Minibinder design against a CdiI immunity protein

The target is a CdiI immunity protein domain-containing protein from Gammaproteobacteria.

Target sequence: MTEMKLKYPESEVDFDVSPAYFIGGFDVYDREETLEVHLNTFDPNNEDEFKKIFEECFFNTRKIDALTVDHKVELVRVLKSALDKSDYDFNKILLDDHDECFYMPSEWNIVDPRCFFENIYSLINKRWK

Starting binder sequence: SKSERRRERLEKVVEEFLEANPDKAKEHSAEEIVEKLMEKYEKGEEFDSIDPVDAILDYLRSQ

Here is the predicted structure of the unmutated complex.
């Protein structure tokens, strides 16, 4: 039996996402005087502070409100799969990329990129259970 | 400028989206979608830069 691919809600577009899906709300490209000022007041290595900003920039967004339970299950699966790969390069997805118009907040010194995404994994499992 | 580069990136993504979704292309032009998403981007409040497909679909659902 051929399985149907998961699509974006109300769409025929394949829901093909990566762990980068979780960090787009932190993109400060061309937002240095607004969003970046705000985000730089949070320490991403502090568990309670990161939870607050992740709630604001990921959980409490229109894109997440549009997702079904199946989409949330897929997001958990995608992140788990990456975390299970010991050689998955989480640092690479956090790097500034001028060509893709993506910059992380300038004061965010993420000490351990893998642990950063492990914390995201913990948060999404608690929030979507 | 960074805004012009963001617009150029968005134009490419929207054109690819419409090529993959011809029913949407009959009702919406790439210029229309890009202009509306750039308006949200320049206001700074609700633009999500990660997944432009989510932003495109959010706009289309509101139409």
């Amino acid at each position: 039996m051929t399985e149907m691919k998961l699509k974006y809600p109300e769409s025929e577009v394949d829901f093909d996402v990566s762990p980068a899906y979780f960090i787009g709300g932190f993109d400060v490209y061309d937002r240095e005087e607004t969003l970046e000022v705000h985000l730089n007041t949070f320490d991403p290595n502090n568990e309670d502070e990161f939870k607050k900003i992740f709630e604001e920039c990921f959980f409490n967004t229109r894109k997440i409100d549009a997702l079904t339970v199946d989409h949330k299950v897929e997001l958990v699966r995608v992140l788990k799969s990456a975390l299970d790969k010991s050689d998955y390069d989480f640092n690479k997805i956090l790097l500034d990329d001028h060509d893709e118009c993506f910059y992380m907040p300038s004061e965010w010194n993420i000490v351990d990129p893998r642990c950063f995404f492990e914390n995201i994994y913990s948060l999404i499992n608690k929030r979507w259970k | 400028s960074k805004s012009e580069r963001r617009r150029e990136r968005l134009e490419k993504v929207v054109e690819e989206f419409l090529e993959a979704n011809p029913d949407k292309a009959k009702e919406h032009s790439a210029e229309e979608i890009v202009e509306k998403l750039m308006e949200k981007y320049e206001k700074g409040e609700e633009f999500d830069s990660i997944d432009p497909v989510d932003a495109i679909l959010d706009y289309l659902r509101s139409q």

All structures and outcomes here come from computation, and none reflects a measured affinity.

1. Phe17Tyr/Ile50Arg is made on the starting binder, the first template. Phe17, in helix 1, touches target Val13, while loop residue Ile50 rests against target Ala20 and Gly24. The variant is more likely to bind, by the model, and becomes the template. Both new residues keep the old contacts, and Arg50 also reaches target Ile23 and Phe102 and hydrogen-bonds to the Ile93 backbone. A long chain with a polar tip may suit this site, although Tyr17 could share the credit.

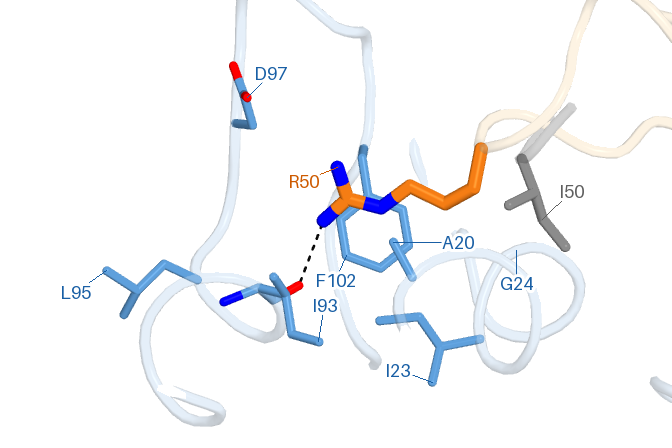
Ile50Arg near target Ala20, Ile23, Gly24, Ile93 and Phe102, with the old side chain gray, the new one orange and target residues blue. Here and below, any dashes link polar atoms that lie close in one sampled model; the description keeps to bonds found in a majority of the models.

2. Asp48Tyr/Leu57His replaces a loop aspartate that forms a salt bridge with target Lys63 and a helix 4 leucine that touches target Tyr8 and Ser11. Computed binding goes down, and the template stays. His57 adds a hydrogen bond to Ser11, but Tyr48 lies against Lys63 without pairing with its charge. The lost salt bridge may outweigh the new bond.

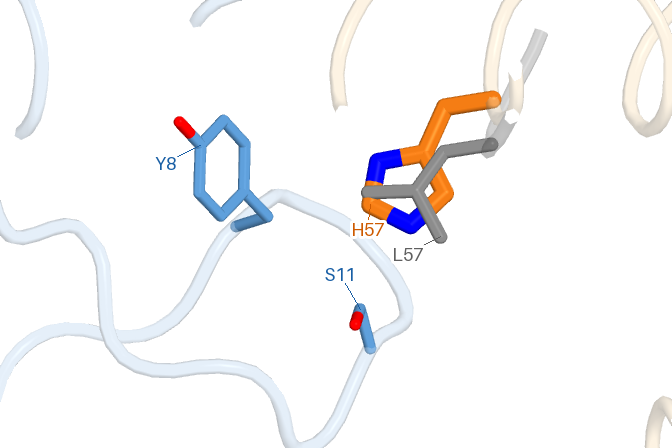
Leu57His beside target Tyr8 and Ser11.

3. Lys2Arg/Arg9Lys exchanges basic residues in helix 1. Lys2 touches target Tyr29 and Asp30 and pairs with Glu32; Arg9 pairs with target Glu100, bonds to its backbone and touches Cys101. The variant is inferior by the score and is dropped. The salt bridges survive and Arg2 reaches target Tyr103, but Lys9 loses the backbone bond and the Cys101 contact. Charge alone seems insufficient, perhaps because lysine lacks arginine's broad hydrogen-bonding head.

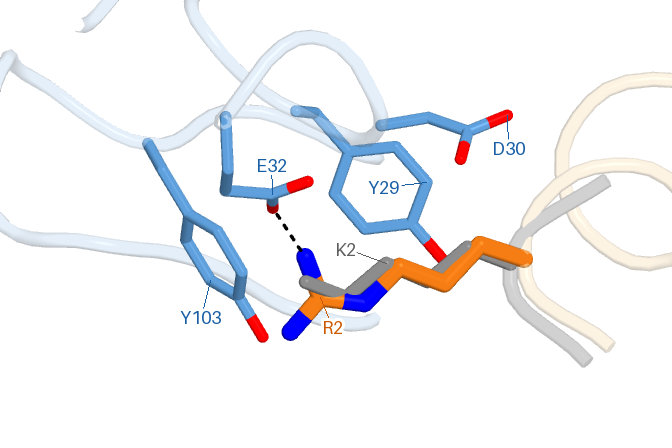
Lys2Arg with target Tyr29, Asp30, Glu32 and Tyr103.

4. Asp54Glu/Asp58Glu lengthens two acids in helix 4, where Asp54 touches target Lys63 and Asp58 pairs with target Arg62. The pair is predicted to be harmful and is not kept. Both interactions persist, and Glu54 also meets target Tyr8. Binder Glu46 loses its hold on Arg62, so the longer chains may disturb their neighbours, but the contacts offer no clear explanation.

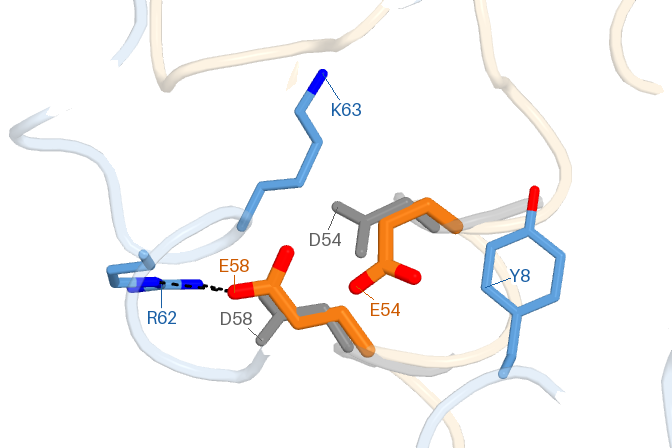
Asp54Glu and Asp58Glu with target Tyr8, Arg62 and Lys63.

5. Arg5Ile/Asp58Glu again alters the partner of target Arg62, along with a helix 1 arginine that touches target His98 and Cys101 and pairs with Asp99. Computed binding falls sharply, leaving the template unchanged. Glu58 keeps its salt bridge, whereas Ile5 retains only His98, and binder Arg9 loses its polar bonds to target Glu100. A short hydrocarbon side chain probably serves this acidic stretch poorly.

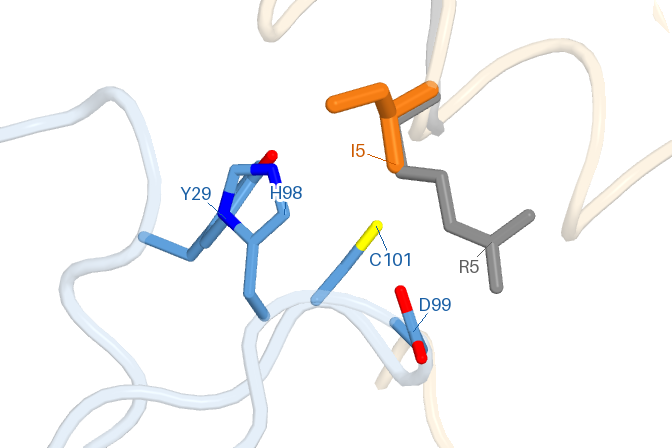
Arg5Ile near target His98, Asp99 and Cys101.

6. Asn21Val/Tyr41Phe changes a loop residue that grazes target Val13 and a helix 3 tyrosine that lies against target Asp30 and Arg31 and hydrogen-bonds to the Tyr29 backbone. The replacements are predicted to be harmless but bring no gain, so the template stands. Val21 remains marginal, and Phe41 keeps the ring contacts without the bond to Tyr29, suggesting that the hydroxyl is dispensable.

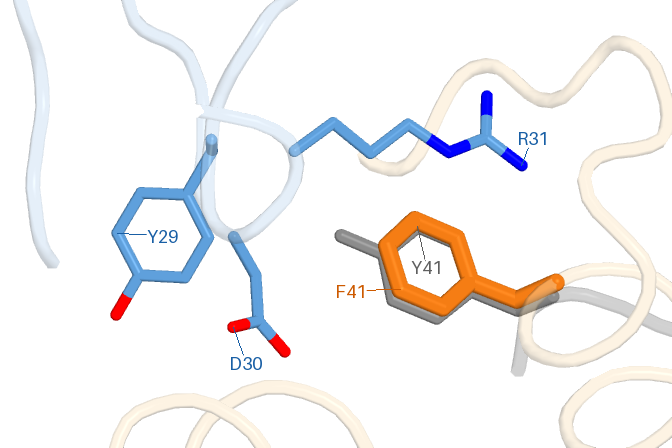
Tyr41Phe beside target Tyr29, Asp30 and Arg31.

7. Asn21Asp/Tyr41Ser revisits the same residues, one at the fringe of target Val13 and the other against target Tyr29 to Arg31. This variant is superior by the score and becomes the template. Asp21 touches target Glu12, Ser41 only brushes Arg31, and binder Lys24 gains a hydrogen bond to the target Glu10 backbone. Removing the ring may let the binder settle differently, but the contribution of Asp21 cannot be separated.

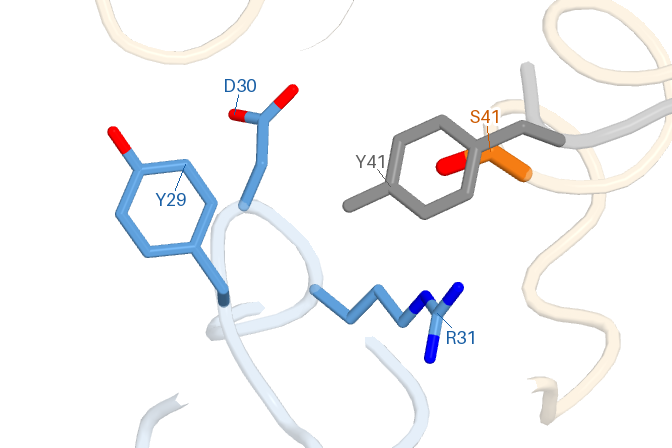
Tyr41Ser beside target Tyr29, Asp30 and Arg31.

8. Arg9Gln/Arg50Ser removes two arginines. In the current template, Arg9 touches target Cys101, and Arg50 lies along target Glu100 and Phe102. By the model, the variant is much less likely to bind, and it is discarded. Gln9 bonds to the Glu100 backbone, but Ser50 makes only glancing contact with target Ala20 and Gly24. Lost reach at position 50 and reduced positive charge near Glu100 are both plausible causes.

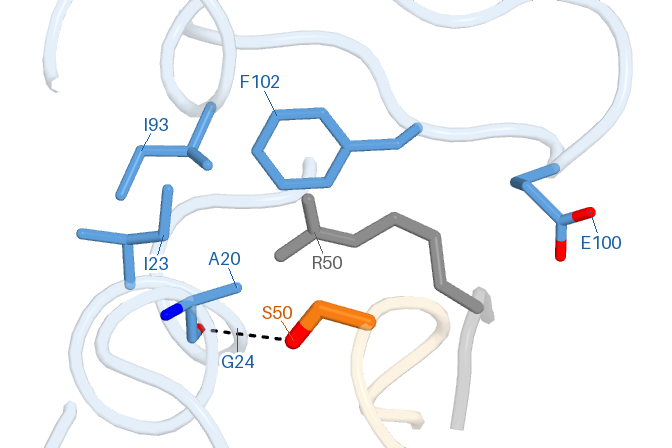
Arg50Ser among target Ala20, Gly24, Glu100 and Phe102.

9. Lys2Trp/Ser49His puts rings in place of the lysine paired with target Glu32 and a loop serine that hydrogen-bonds to target Asp27 and touches Cys101. The combination is predicted to be very harmful and is set aside. Trp2 meets target Tyr29, His98 and Tyr103 but forms no salt bridge. His49 still bonds to Asp27, though no longer through its own backbone, and loses Cys101. The added aromatic contact apparently cannot offset these losses.

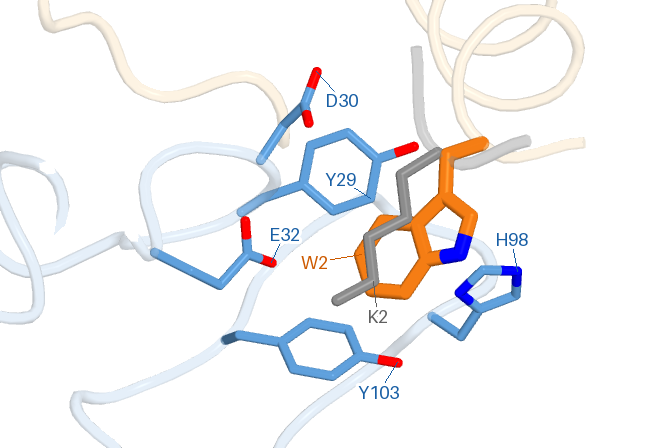
Lys2Trp with target Tyr29, Glu32, His98 and Tyr103.

10. Lys2Asp/Arg6Glu reverses two charges in helix 1, where Lys2 pairs with target Glu32 and Arg6 with target Asp30. Computed binding drops steeply, and the template is retained. Both new residues touch target Tyr29, but the salt bridges disappear and Glu6 sits close to Asp30. Repulsion from this acidic loop is the likely reason.

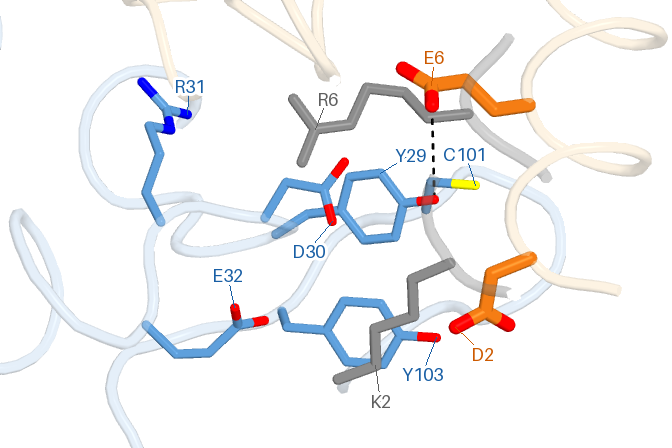
Arg6Glu and Lys2Asp near target Tyr29, Asp30, Arg31 and Glu32.

11. Asp21Asn/Ser41Tyr/Arg50Ile restores three starting residues. Beforehand, Asp21 touches target Glu12, Ser41 skims target Arg31, and Arg50 meets target Glu100 and Phe102. The variant is far inferior by the score and is not adopted. Asn21 bonds to the Glu12 backbone and Tyr41 recovers its hydrogen bonds, while Ile50 lacks the Glu100 contact and binder Lys24 lets go of target Glu10. Tyr17, the only replacement left, does not sustain the predicted gains by itself.

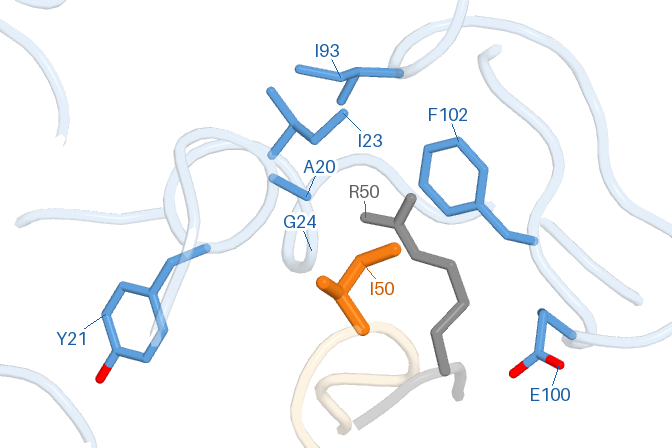
Arg50Ile among target Ala20, Gly24, Glu100 and Phe102.

12. Asp21Glu/Lys24Glu/Arg61Gln alters residues facing a single target loop. Asp21 touches its Glu12, Lys24 in helix 2 bonds to the Glu10 backbone, and Arg61 in helix 4 forms a salt bridge with Glu10. The model rates binding as much less likely, so the template stays. Glu21 gains hydrogen bonds along target Ser11 to Val13, but Glu24 has no lasting contact and Gln61 offers Glu10 only a neutral hydrogen bond. Making the binder more negative beside this acidic loop probably costs more than the new bonds return.

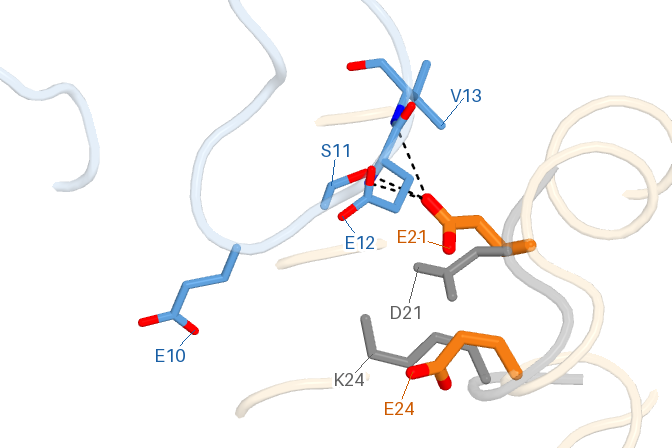
Asp21Glu and Lys24Glu with target Glu10, Ser11, Glu12 and Val13.

13. Val53Met/Leu57Ala/Asp58Glu reshapes helix 4. Val53 and Leu57 both touch target Tyr8, Leu57 also meets Ser11, and Asp58 pairs with target Arg62. Computed binding goes up, and all three replacements enter the template. Met53 spans Tyr8 and target Val13, Ala57 makes no persistent contact, and Glu58 keeps the salt bridge. Binder Tyr17 now bonds to Ser11 and binder Arg61 to the target Pro9 backbone, perhaps because the small alanine makes room. Glu58 also appears in two unfavorable variants, so its own effect is uncertain.

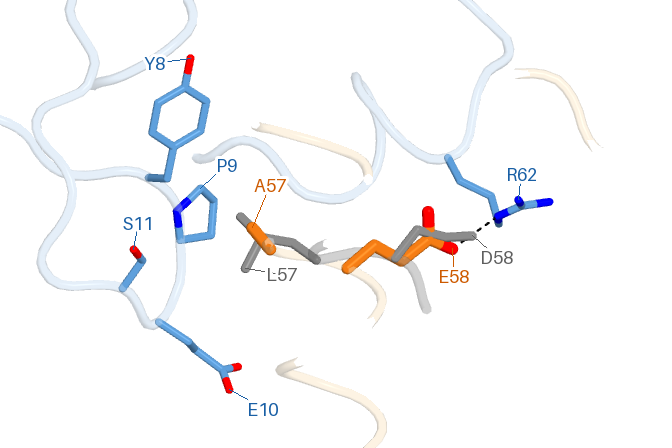
Leu57Ala and Asp58Glu near target Tyr8, Pro9, Ser11 and Arg62.

14. Ser3Asn/Asp51His changes two lightly engaged residues: Ser3 in helix 1 brushes target Asp30, and loop residue Asp51 brushes target Tyr8 and Tyr21. The pair is predicted to be helpful and is carried forward. Asn3 remains peripheral, His51 just reaches target Ala20, and binder Arg6 gains contact with target Tyr29. These small shifts explain little, though shedding a negative charge may help against an acidic target.

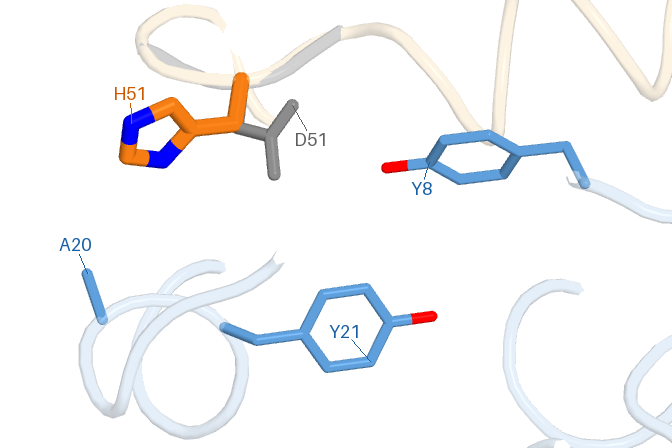
Asp51His near target Tyr8, Ala20 and Tyr21.

15. Ser49Glu/His51Asp places two acids in the binder loop. Ser49 now lies at the edge of target Asp27, Arg31, Glu100 and Cys101, and His51 at the edge of target Ala20. Computed binding goes down by a wide margin, and the variant is dropped. Glu49 forms a salt bridge with Arg31 and Asp51 grazes target Tyr8, but binder Arg5 loses target Asp99 and binder Arg6 loses Cys101. Extra negative charge near Asp27 and Glu100 may unsettle the interface.

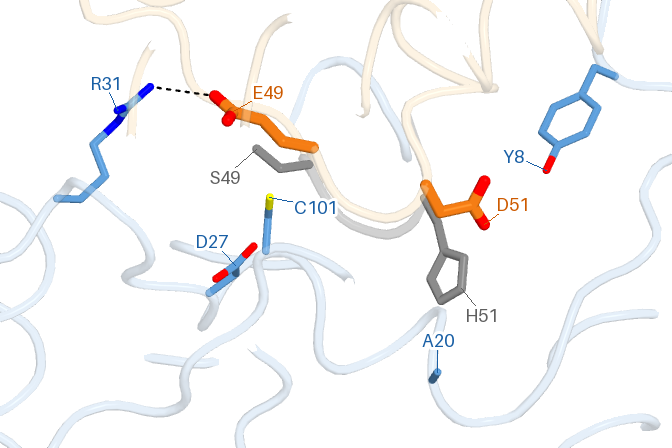
Ser49Glu and His51Asp with target Tyr8, Ala20, Asp27, Arg31 and Cys101.

16. Arg5His/Ser49Val replaces the same lightly touching serine and an arginine that lies against target His98, Asp99 and Cys101, bonding to the Asp99 backbone. By the score this variant is greatly inferior, and the template stands. His5 keeps those neighbours but bonds to the His98 backbone instead, Val49 touches Cys101, and binder Arg6 and Arg9 lose contacts. As with Ile5, the missing charge and reach may matter, though Val49 could also be responsible.

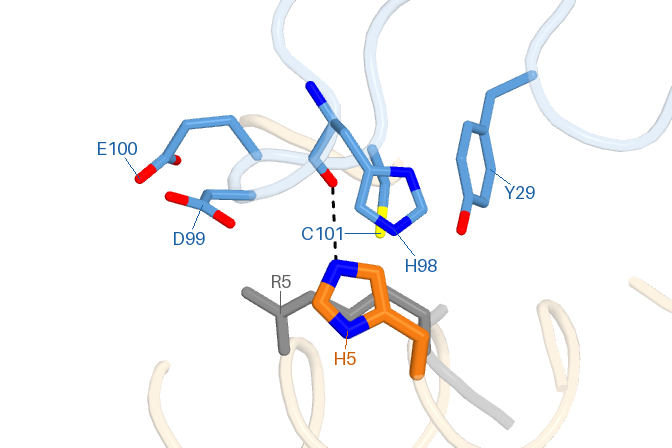
Arg5His with target His98, Asp99 and Cys101.

The best design overall is variant 14, which carries Ser3Asn/Phe17Tyr/Asn21Asp/Tyr41Ser/Ile50Arg/Asp51His/Val53Met/Leu57Ala/Asp58Glu. By the model, it is far more likely to bind than the starting binder, and its interface is predicted with confidence.

Final binder sequence: SKNERRRERLEKVVEEYLEADPDKAKEHSAEEIVEKLMEKSEKGEEFDSRHPMDAIAEYLRSQ

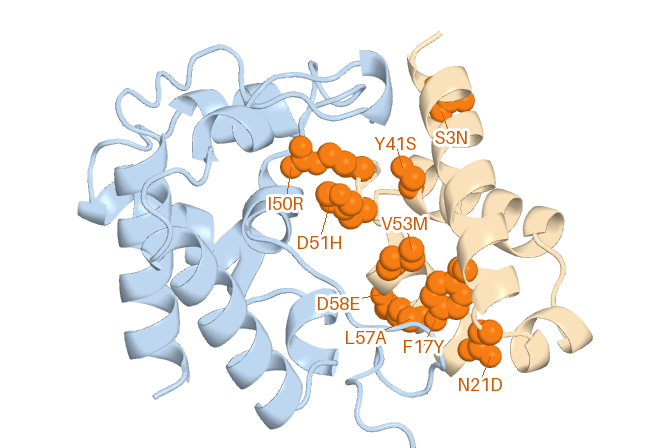
The final complex, with the target pale blue, the binder pale orange and side chains that differ from the start as orange spheres.

The predictions favor long, basic side chains facing the target's acidic loops. In binder helix 1, Lys2 and Arg6 pair with target Glu32 and Asp30, while Arg5 and Arg9 cover target His98 to Cys101. Binder Arg50 extends to target Glu100, Phe102 and the Ile93 backbone. Binder Lys24 and Arg61 hold the target loop at Pro9 and Glu10, with binder Tyr17 and Asp21 bonding to Ser11 and Glu12 alongside. Acids are favored opposite basic target residues, with binder Glu45 and Glu58 at Arg62, Glu46 at Arg31 and Asp54 at Lys63. Beside target Tyr8, the favored combination is a flexible hydrophobic residue at binder position 53 and a small one at 57, while position 41 needs no ring.

The predictions argue against removing the binder's positive charges, putting acids at positions 2, 6 or 24, adding them at both 49 and 51, shortening residue 50, or giving up Ser49. Because every variant combines replacements, these preferences are inferences, and an extra hydrogen bond or salt bridge does not by itself ensure better computed binding.